Nanobody variants against a chorismate mutase domain-containing protein

The target, a chorismate mutase domain-containing protein: MPEPKDSIGRQQQIRQEDSAAIDQQIARLEEDIRRLKIDFDIYFNGGSKRAPHEARGRVEAQIKKLSDNRSLNYAQRYLLTSIISRYHSYRELWRRIMKERNEPFF

The starting nanobody, numbered sequentially rather than by an antibody scheme: EVQLVESGGGLVQAGGSLRLSCAASGFTVAYWWMGWYRQAPGKQRVVVASILNGGSTKYPDSVKGRFTISRDNAKNTVYLQMNSLKPEDTAVYYCAKKNKGPGNSFHWGQGTQVTVSS

Predicted complex (target, then binder):
């Protein structure tokens, strides 16, 4: 007789591991946004030679990856939406500053 | 064209207060590092207050707790509130805007005289 299917326990473990991984990705995104804001402030105040556009690109890629993930639960989606809204406020401010300084902003 | 116009200087008794204003045109004060400097006769121009892009403020120990830099973004104006004034605060006070890039290149106003009598 074949071994009983262990698929229910394995599916529950996979869902728990996926949810924990999503929580970690959201926490990393929030920390990376915080660091990116600091790096833009340093740049605008003359503390670095280049705007942190590579780090901005990585943050925006993280946002797209999480936004496209269909496995987010309701609480995770709500938190992500809040973080994205805050990020877009920062990005709009950075765009306006860069425009006044005649610097490209993609 | 960037312009900075200081006002509010004058003669004041020791222990008194003054508020300096720096009306800016040609740029948005909220988007730039802005500062107040002073220069006494025969001395170098030194910073007494700065407000960074992002809103953080910094002061040297000689004025910390007595001077406050602020801005009114609707009026595009930067202020220096000077309290508990001392004769050693006597100087010409300049508003400054830092130019972009690393380093210490500034656009300056014409200055306003502050004289503190004993």
């Amino acid at each position: 007789m074949p071994e009983p299917k262990d698929s229910i326990g394995r599916q529950q473990q996979i869902r728990q591991e996926d949810s924990a991984a999503i929580d970690q990705q959201i926490a990393r995104l929030e920390e990376d946004i915080r660091r990116l804001k600091i790096d833009f402030d340093i740049y605008f105040n003359g503390g670095s030679k280049r705007a942190p556009h590579e780090a901005r690109g990585r943050v925006e890629a993280q946002i797209k990856k999480l936004s496209d993930n269909r496995s987010l639960n309701y609480a995770q989606r709500y938190l992500l939406t809040s973080i994205i809204s805050r990020y877009h406020s920062y990005r709009e401010l950075w765009r306006r500053i860069m425009k006044e300084r005649n610097e490209p902003f993609f | 064209e960037v312009q900075l116009v200081e006002s509010g200087g004058g003669l004041v008794q020791a222990g008194g207060s003054l508020r300096l204003s720096c009306a800016a045109s040609g740029f948005t004060v909220a988007y730039w590092w802005m500062g107040w400097y002073r220069q006494a006769p025969g001395k170098q121009r030194v910073v007494v207050a700065s407000i960074l892009n992002g809103g953080s403020t910094k002061y040297p120990d000689s004025v910390k707790g007595r001077f406050t830099i602020s801005r009114d973004n609707a009026k595009n104006t930067v202020y220096l509130q000077m309290n508990s004034l001392k004769p050693e605060d006597t100087a010409v006070y300049y508003c400054a805007k830092k130019n972009k890039g690393p380093g210490n290149s500034f656009h300056w106003g014409q200055g306003t005289q502050v004289t503190v009598s004993s």

All structures and changes in binding reported here are computed predictions, not measurements.

1. Q: With arginine in place of Lys100 in the nanobody's CDR3, is the predicted effect on affinity positive, negative or null? A: Negative, so the starting design remains the current lead. Lys100 donates a hydrogen bond to the backbone of the target's Arg101, where a helix gives way to a loop. Arginine keeps the positive charge but spreads it over a broad, flat group, which may fit this spot less well than lysine's compact amine. That is only an inference, because the variant cannot be placed on the target reliably.

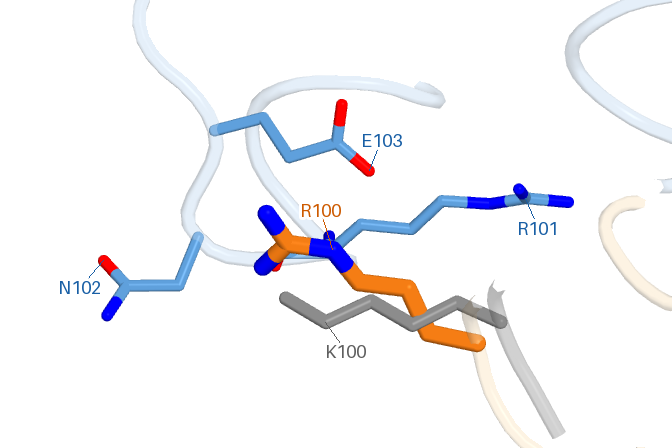
Arginine (orange) in place of the nanobody's Lys100 (gray), with the target's Arg101, Asn102 and Glu103 in blue. Each close-up shows one of several predicted models, with close polar atoms joined by dashes; the description keeps to bonds found in a majority of the models.

2. Q: Is serine in place of Thr28, in CDR1, bad news for predicted binding? A: Yes, it suffers badly. In the current lead, Thr28 hydrogen-bonds to the target's helical Glu100 through both its backbone and its side chain, whereas the serine variant has no dependable modelled position. Serine retains the hydroxyl and lacks only a methyl group, which suggests that threonine's branched shape helps hold the hydroxyl toward the glutamate.

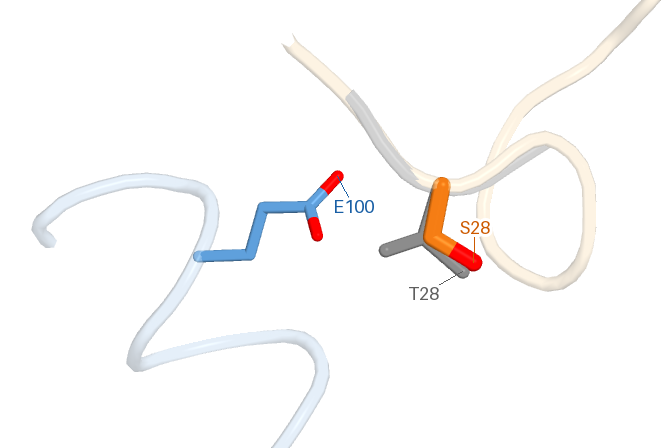
Serine in place of Thr28, overlaid on the earlier design's pose beside the target's Glu100.

3. Q: Would a variant with arginine in place of Trp32, in CDR1, be expected to bind better or worse than the current lead? A: Worse. Trp32 does two jobs, forming a hydrogen bond with the target's Glu100 and lying against its Arg101. An arginine could in principle pair with the glutamate, but it removes the aromatic surface and brings a positive charge near another one. Either might explain the loss, though the new contacts are too uncertain to say.

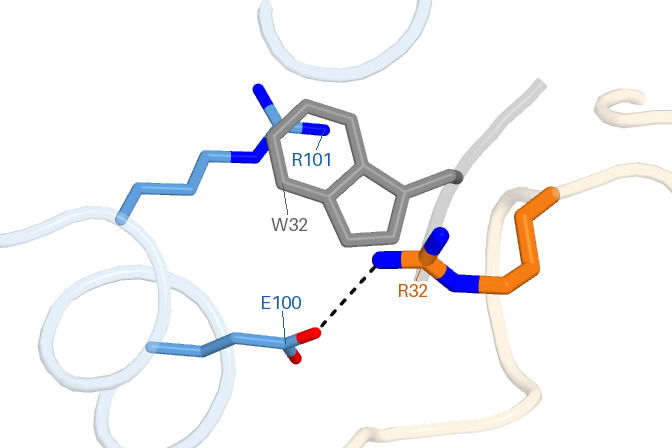
Arginine in place of Trp32, with the target's Glu100 and Arg101.

4. Q: Does tyrosine in place of the nanobody's Trp32 have a positive, negative or null effect on computed affinity? A: Strongly negative. Tyrosine is aromatic and can donate a hydrogen bond, yet the variant finds no convincing fit on the target. Its ring is smaller and its donor sits elsewhere, so it probably cannot reach the target's Glu100 and cover Arg101 at once, as tryptophan does.

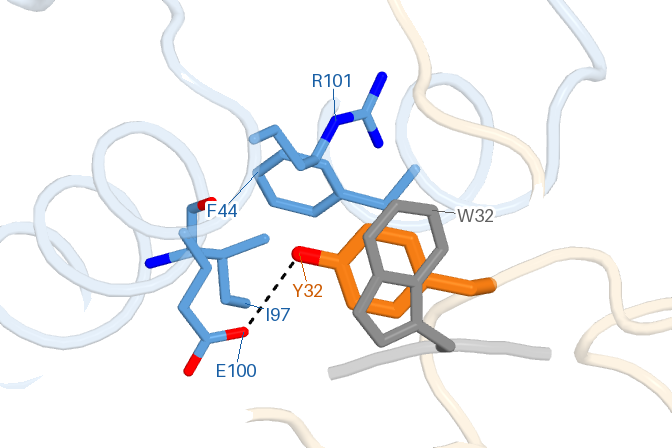
Tyrosine in place of Trp32, with the target's Phe44, Ile97, Glu100 and Arg101.

5. Q: Does alanine in place of Tyr31, in CDR1, spell trouble for modelled binding? A: Yes, it falls sharply. Tyr31 rests against Arg96, Ile97 and Glu100 along the target's helix, and its backbone hydrogen-bonds to the target's Arg101. The alanine variant yields no trustworthy complex. Alanine has the same backbone groups but only a methyl for a side chain, so the likely cost is the ring's broad contact with the helix.

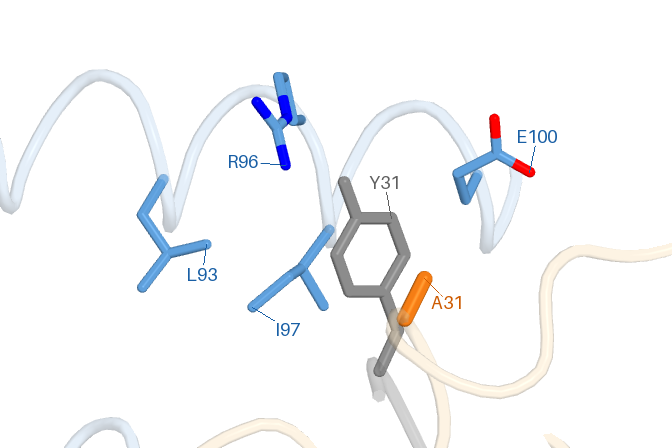
Alanine in place of Tyr31, with the target's Leu93, Arg96, Ile97 and Glu100.

6. Q: With lysine in place of Trp32, is the nanobody predicted to bind better or worse than the current lead? A: Worse. Tryptophan's contacts with the target's Glu100 and Arg101 give way to an arrangement that cannot be modelled with confidence. Lysine, like arginine and tyrosine, can donate a hydrogen bond, so that ability alone seems insufficient. All three lack the large, rigid indole ring, which may be what this position needs.

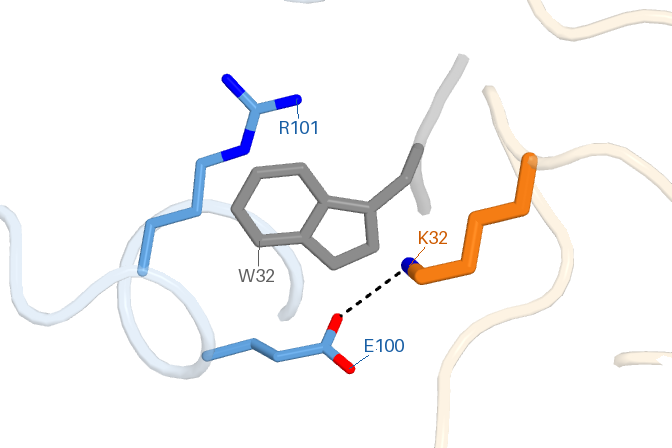
Lysine in place of Trp32, with the target's Glu100 and Arg101.

7. Q: Is the predicted effect of tryptophan in place of Phe27, in CDR1, positive, negative or null? A: Negative, by a wide margin. Phe27 only grazes the target's Glu100, and the variant's placement is uncertain, so direct contacts do not explain the drop. In many nanobodies this side chain tucks inward and supports CDR1. If it does so here, a larger ring could disturb the neighbours that engage the target.

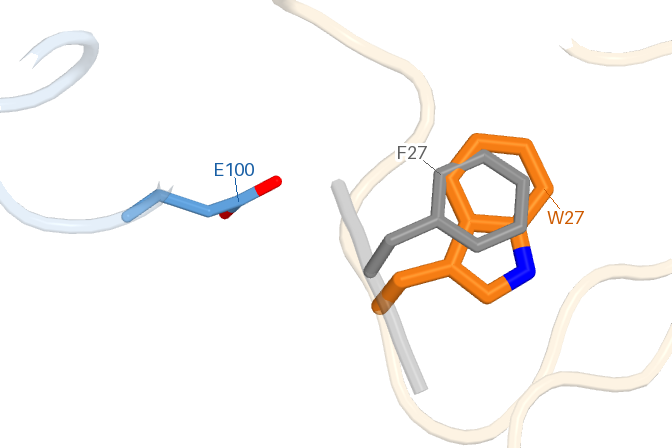
Tryptophan in place of Phe27, overlaid on the earlier design's pose beside the target's Glu100.

8. Q: Is phenylalanine in place of Lys98, in CDR3, bad news for computed binding? A: Yes, very bad. Lys98 donates a hydrogen bond to the backbone of the target's Asn45, which a phenylalanine side chain cannot do. The edit also removes a charge and puts a rigid ring where a flexible chain lies. Without a reliable structure for the variant these effects cannot be separated, and the hydrogen bond need not be the main one.

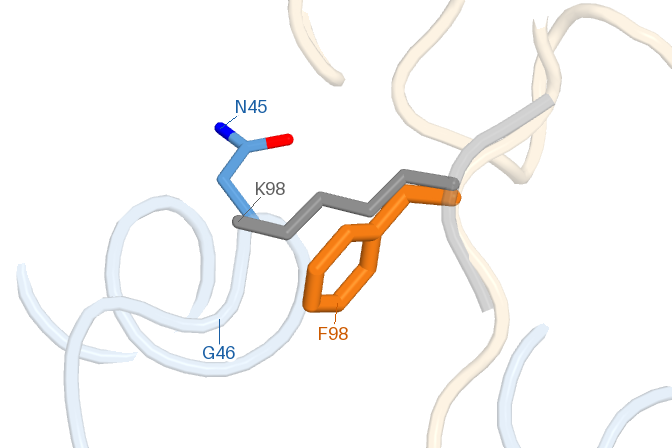
Phenylalanine in place of Lys98, with the target's Asn45 and Gly46.

9. Q: Would the nanobody with phenylalanine in place of Tyr31 be expected to bind better or worse than the current lead? A: Better, and this variant becomes the current lead. The ring still lies against the target's Arg96, Ile97 and Glu100 and now meets Leu93 too, although the backbone hydrogen bond to Arg101 is lost. Elsewhere, the nanobody's Lys100 settles against the target's Arg101, and its Pro102 against the target's Lys49. Read alongside the alanine result, this suggests that the site wants a ring, and that the greasy side chains of the target's Leu93 and Ile97 suit one without a hydroxyl.

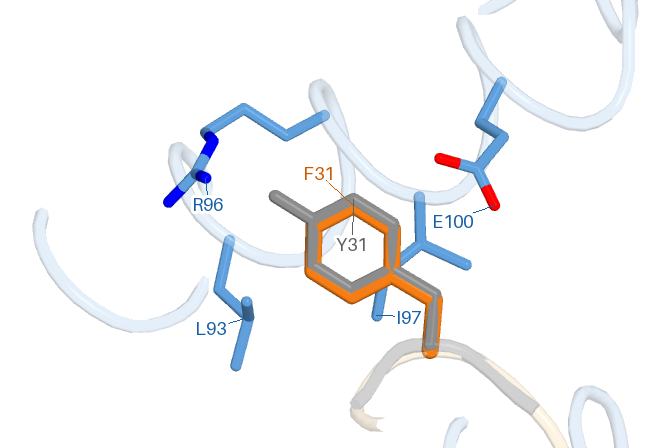
Phenylalanine in place of Tyr31, with the target's Leu93, Arg96, Ile97 and Glu100.

10. Q: With Phe31 carried forward, is the effect of asparagine in place of the nanobody's Phe27 on predicted affinity positive, negative or null? A: Strongly negative. Asparagine could in principle hydrogen-bond to the target's Glu100, which Phe27 merely brushes, but no credible bound arrangement emerges. Both a larger ring and a small polar group fare poorly here, consistent with phenylalanine helping to shape the loop.

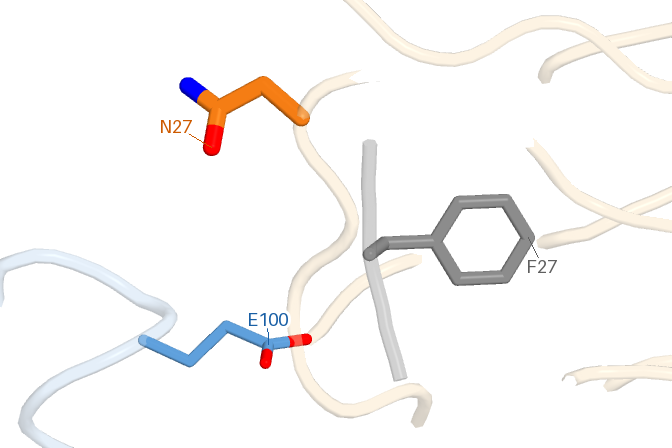
Asparagine in place of Phe27, overlaid on the earlier design's pose beside the target's Glu100.

11. Q: Does arginine in place of the nanobody's Phe27 spell trouble for predicted binding? A: Yes, it drops steeply. A positive side chain complements the charge of the target's nearby Glu100, but the modelled complex is too doubtful to show any pairing. Losing phenylalanine's faint contact hardly accounts for so large a change, so weaker support for CDR1 is again a plausible reading.

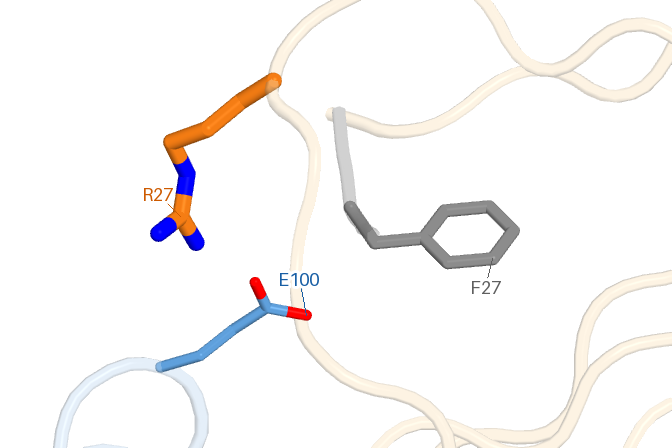
Arginine in place of Phe27, overlaid on the earlier design's pose beside the target's Glu100.

12. Q: Now that the nanobody carries Phe31, would tyrosine in place of Trp32 give better or worse modelled binding than the current lead? A: Far worse, as in variant 4. Trp32 in the current lead still hydrogen-bonds to the target's Glu100 and leans on its Arg101, and with tyrosine the nanobody again has no well-defined position. Changing the neighbouring ring does not appear to relax the need for tryptophan.

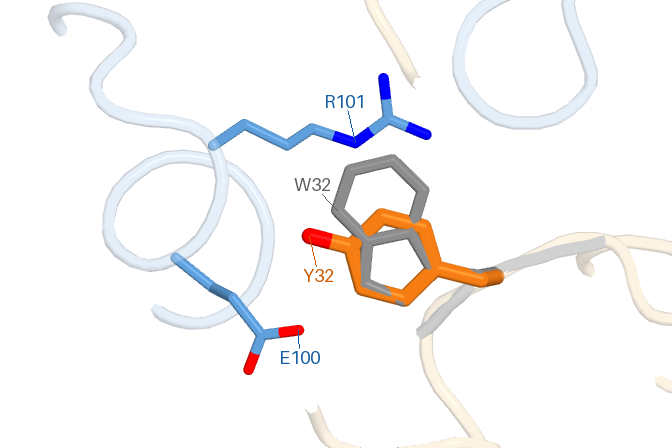
Tyrosine in place of Trp32, overlaid on the earlier design's pose beside the target's Glu100 and Arg101.

13. Q: Does leucine in place of Trp33, in CDR1, have a positive, negative or null effect on computed affinity? A: Positive, so the current lead now carries Leu33 as well as Phe31. Old and new side chains alike make only glancing contact with the target's Asn45, and the nanobody's Lys98 loses its hydrogen bond to that residue's backbone. The contacts do not explain the gain, though a smaller hydrophobic side chain may be easier to accommodate. The result also suggests that the Lys98 hydrogen bond is dispensable, and that variant 8 suffers for some additional reason.

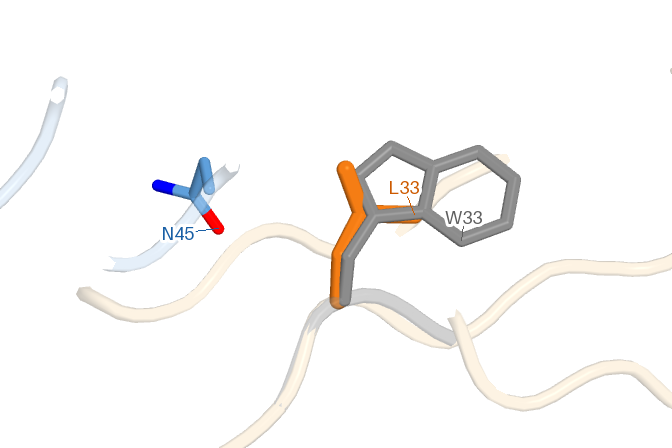
Leucine in place of Trp33, with the target's Asn45.

14. Q: Is valine in place of Asn53, in CDR2, bad news for predicted binding? A: No, it is good news: predicted binding rises, and Val53 joins Phe31 and Leu33 in the current lead. Asn53 sits against the target's Phe44 and hydrogen-bonds through its backbone to the target's Asn45. Valine keeps both interactions and also nestles against Asn45, while the nanobody's Phe31 gains a backbone hydrogen bond to the target's Arg101. A compact nonpolar side chain is probably a better partner for the Phe44 ring than a polar amide, and a bond made by the backbone can survive the swap.

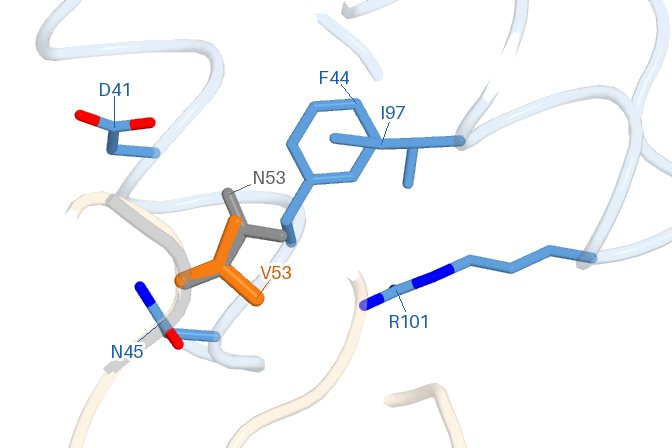
Valine in place of Asn53, with the target's Asp41, Phe44, Asn45, Ile97 and Arg101.

15. Q: Would a variant with isoleucine in place of Pro102, in CDR3, be expected to bind better or worse than the current lead? A: Neither. It is about the same, and proline stays. Pro102 touches Lys49 in a loop of the target, and isoleucine extends that contact to the adjacent Ser48. These are polar residues that may offer little reward for extra hydrophobic surface, or a small gain may be offset by losing proline's rigidity.

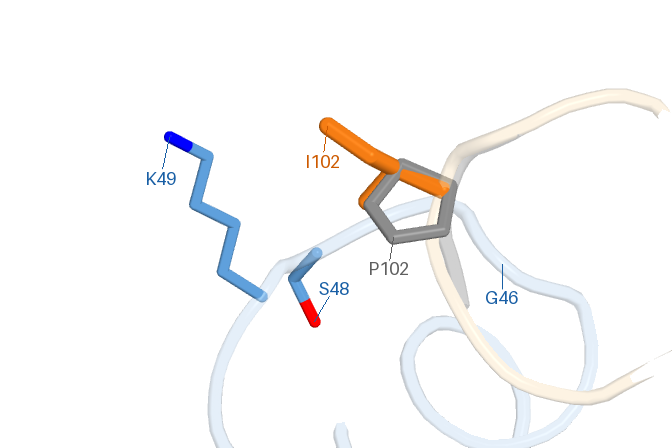
Isoleucine in place of Pro102, with the target's Gly46, Ser48 and Lys49.

16. Q: Is the modelled effect of leucine in place of the nanobody's Pro102 positive, negative or null? A: Essentially null, so the current lead is unchanged. Leucine branches farther from the backbone than isoleucine does, yet it likewise keeps the contact with the target's Lys49 and adds one with Ser48. The position seems tolerant of different nonpolar shapes, and touching more of the target does not by itself improve the prediction.

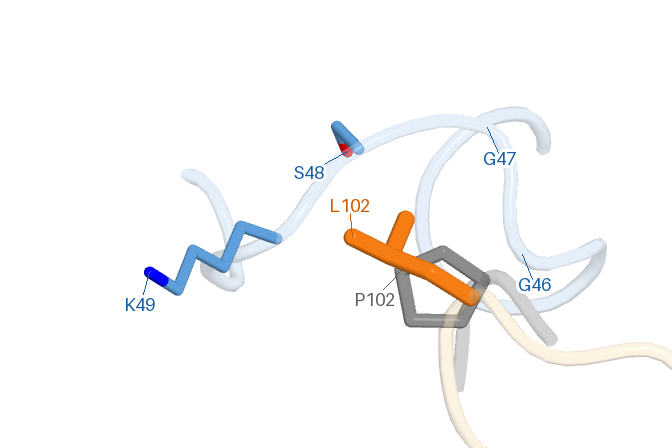
Leucine in place of Pro102, with the target's Gly46, Gly47, Ser48 and Lys49.

17. Q: In a nanobody that now carries Leu33 and Val53 too, is arginine in place of Phe27 bad news for computed binding? A: Yes, it suffers, and phenylalanine stays. This time the new contacts can be read. Where Phe27 hardly reaches the target's Glu100, arginine forms a salt bridge with it, and the nanobody's Lys100 and Pro102 gain contacts with the target's Glu103 and Ser48, respectively. However, the nanobody's Thr28 and Trp32 lose their hydrogen bonds to Glu100. Arginine may compete for the glutamate or reshape CDR1, and the salt bridge appears to be worth less than the network it replaces.

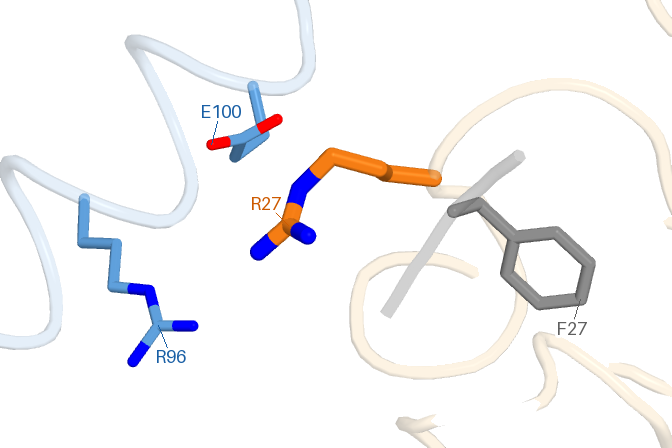
Arginine in place of Phe27, with the target's Arg96 and Glu100.

The best design overall is variant 14, with phenylalanine in place of Tyr31, leucine in place of Trp33 and valine in place of Asn53. It is predicted to bind far better than the starting nanobody, and its interface is modelled with confidence.

Its sequence: EVQLVESGGGLVQAGGSLRLSCAASGFTVAFWLMGWYRQAPGKQRVVVASILVGGSTKYPDSVKGRFTISRDNAKNTVYLQMNSLKPEDTAVYYCAKKNKGPGNSFHWGQGTQVTVSS

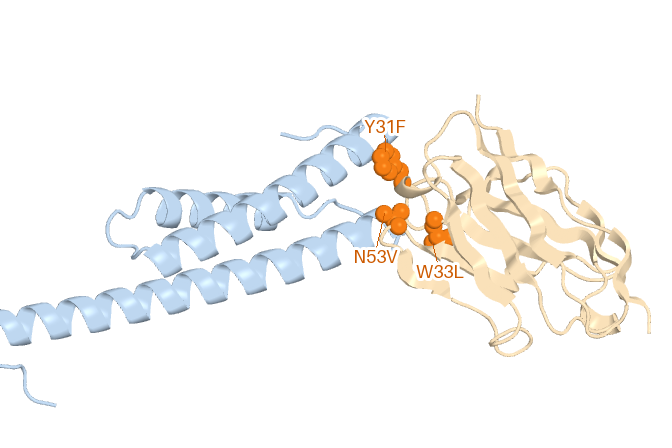
The whole final complex, with the target in pale blue, the nanobody in pale orange and the side chains that differ from the start as orange spheres.

The predictions favor a binder whose CDR1 fits closely along the target's helix from Leu93 to Arg101. Binder position 31 does best with a plain aromatic ring, which covers the target's Leu93, Arg96, Ile97 and Glu100. Threonine at 28 and tryptophan at 32 supply hydrogen bonds to that glutamate, and the tryptophan also lies against the target's Arg101. Phenylalanine is preferred at 27 despite its minimal contact, perhaps because it supports the loop.

Around the target's Phe44 and Asn45, the predictions favor modest aliphatic side chains. The binder's Leu33, Leu52 and Val53 all meet Asn45 in the final model, and Val53 also meets Phe44, although no variant tests position 52. In CDR3, lysine is preferred to arginine at 100, where in the final model it hydrogen-bonds to the backbone of the target's Arg101 and forms a salt bridge with its Glu103. Proline, isoleucine and leucine serve about equally at binder position 102.

The edits to avoid, by these predictions, are removing the binder's ring at 31, putting phenylalanine at 98, and assuming that a similar residue can stand in for Phe27, Thr28, Trp32 or Lys100. They also disfavor a small polar group at 27 and a positive charge at 27 or 32, since the target's Glu100 appears better served by its existing hydrogen bonds than by a new charged partner.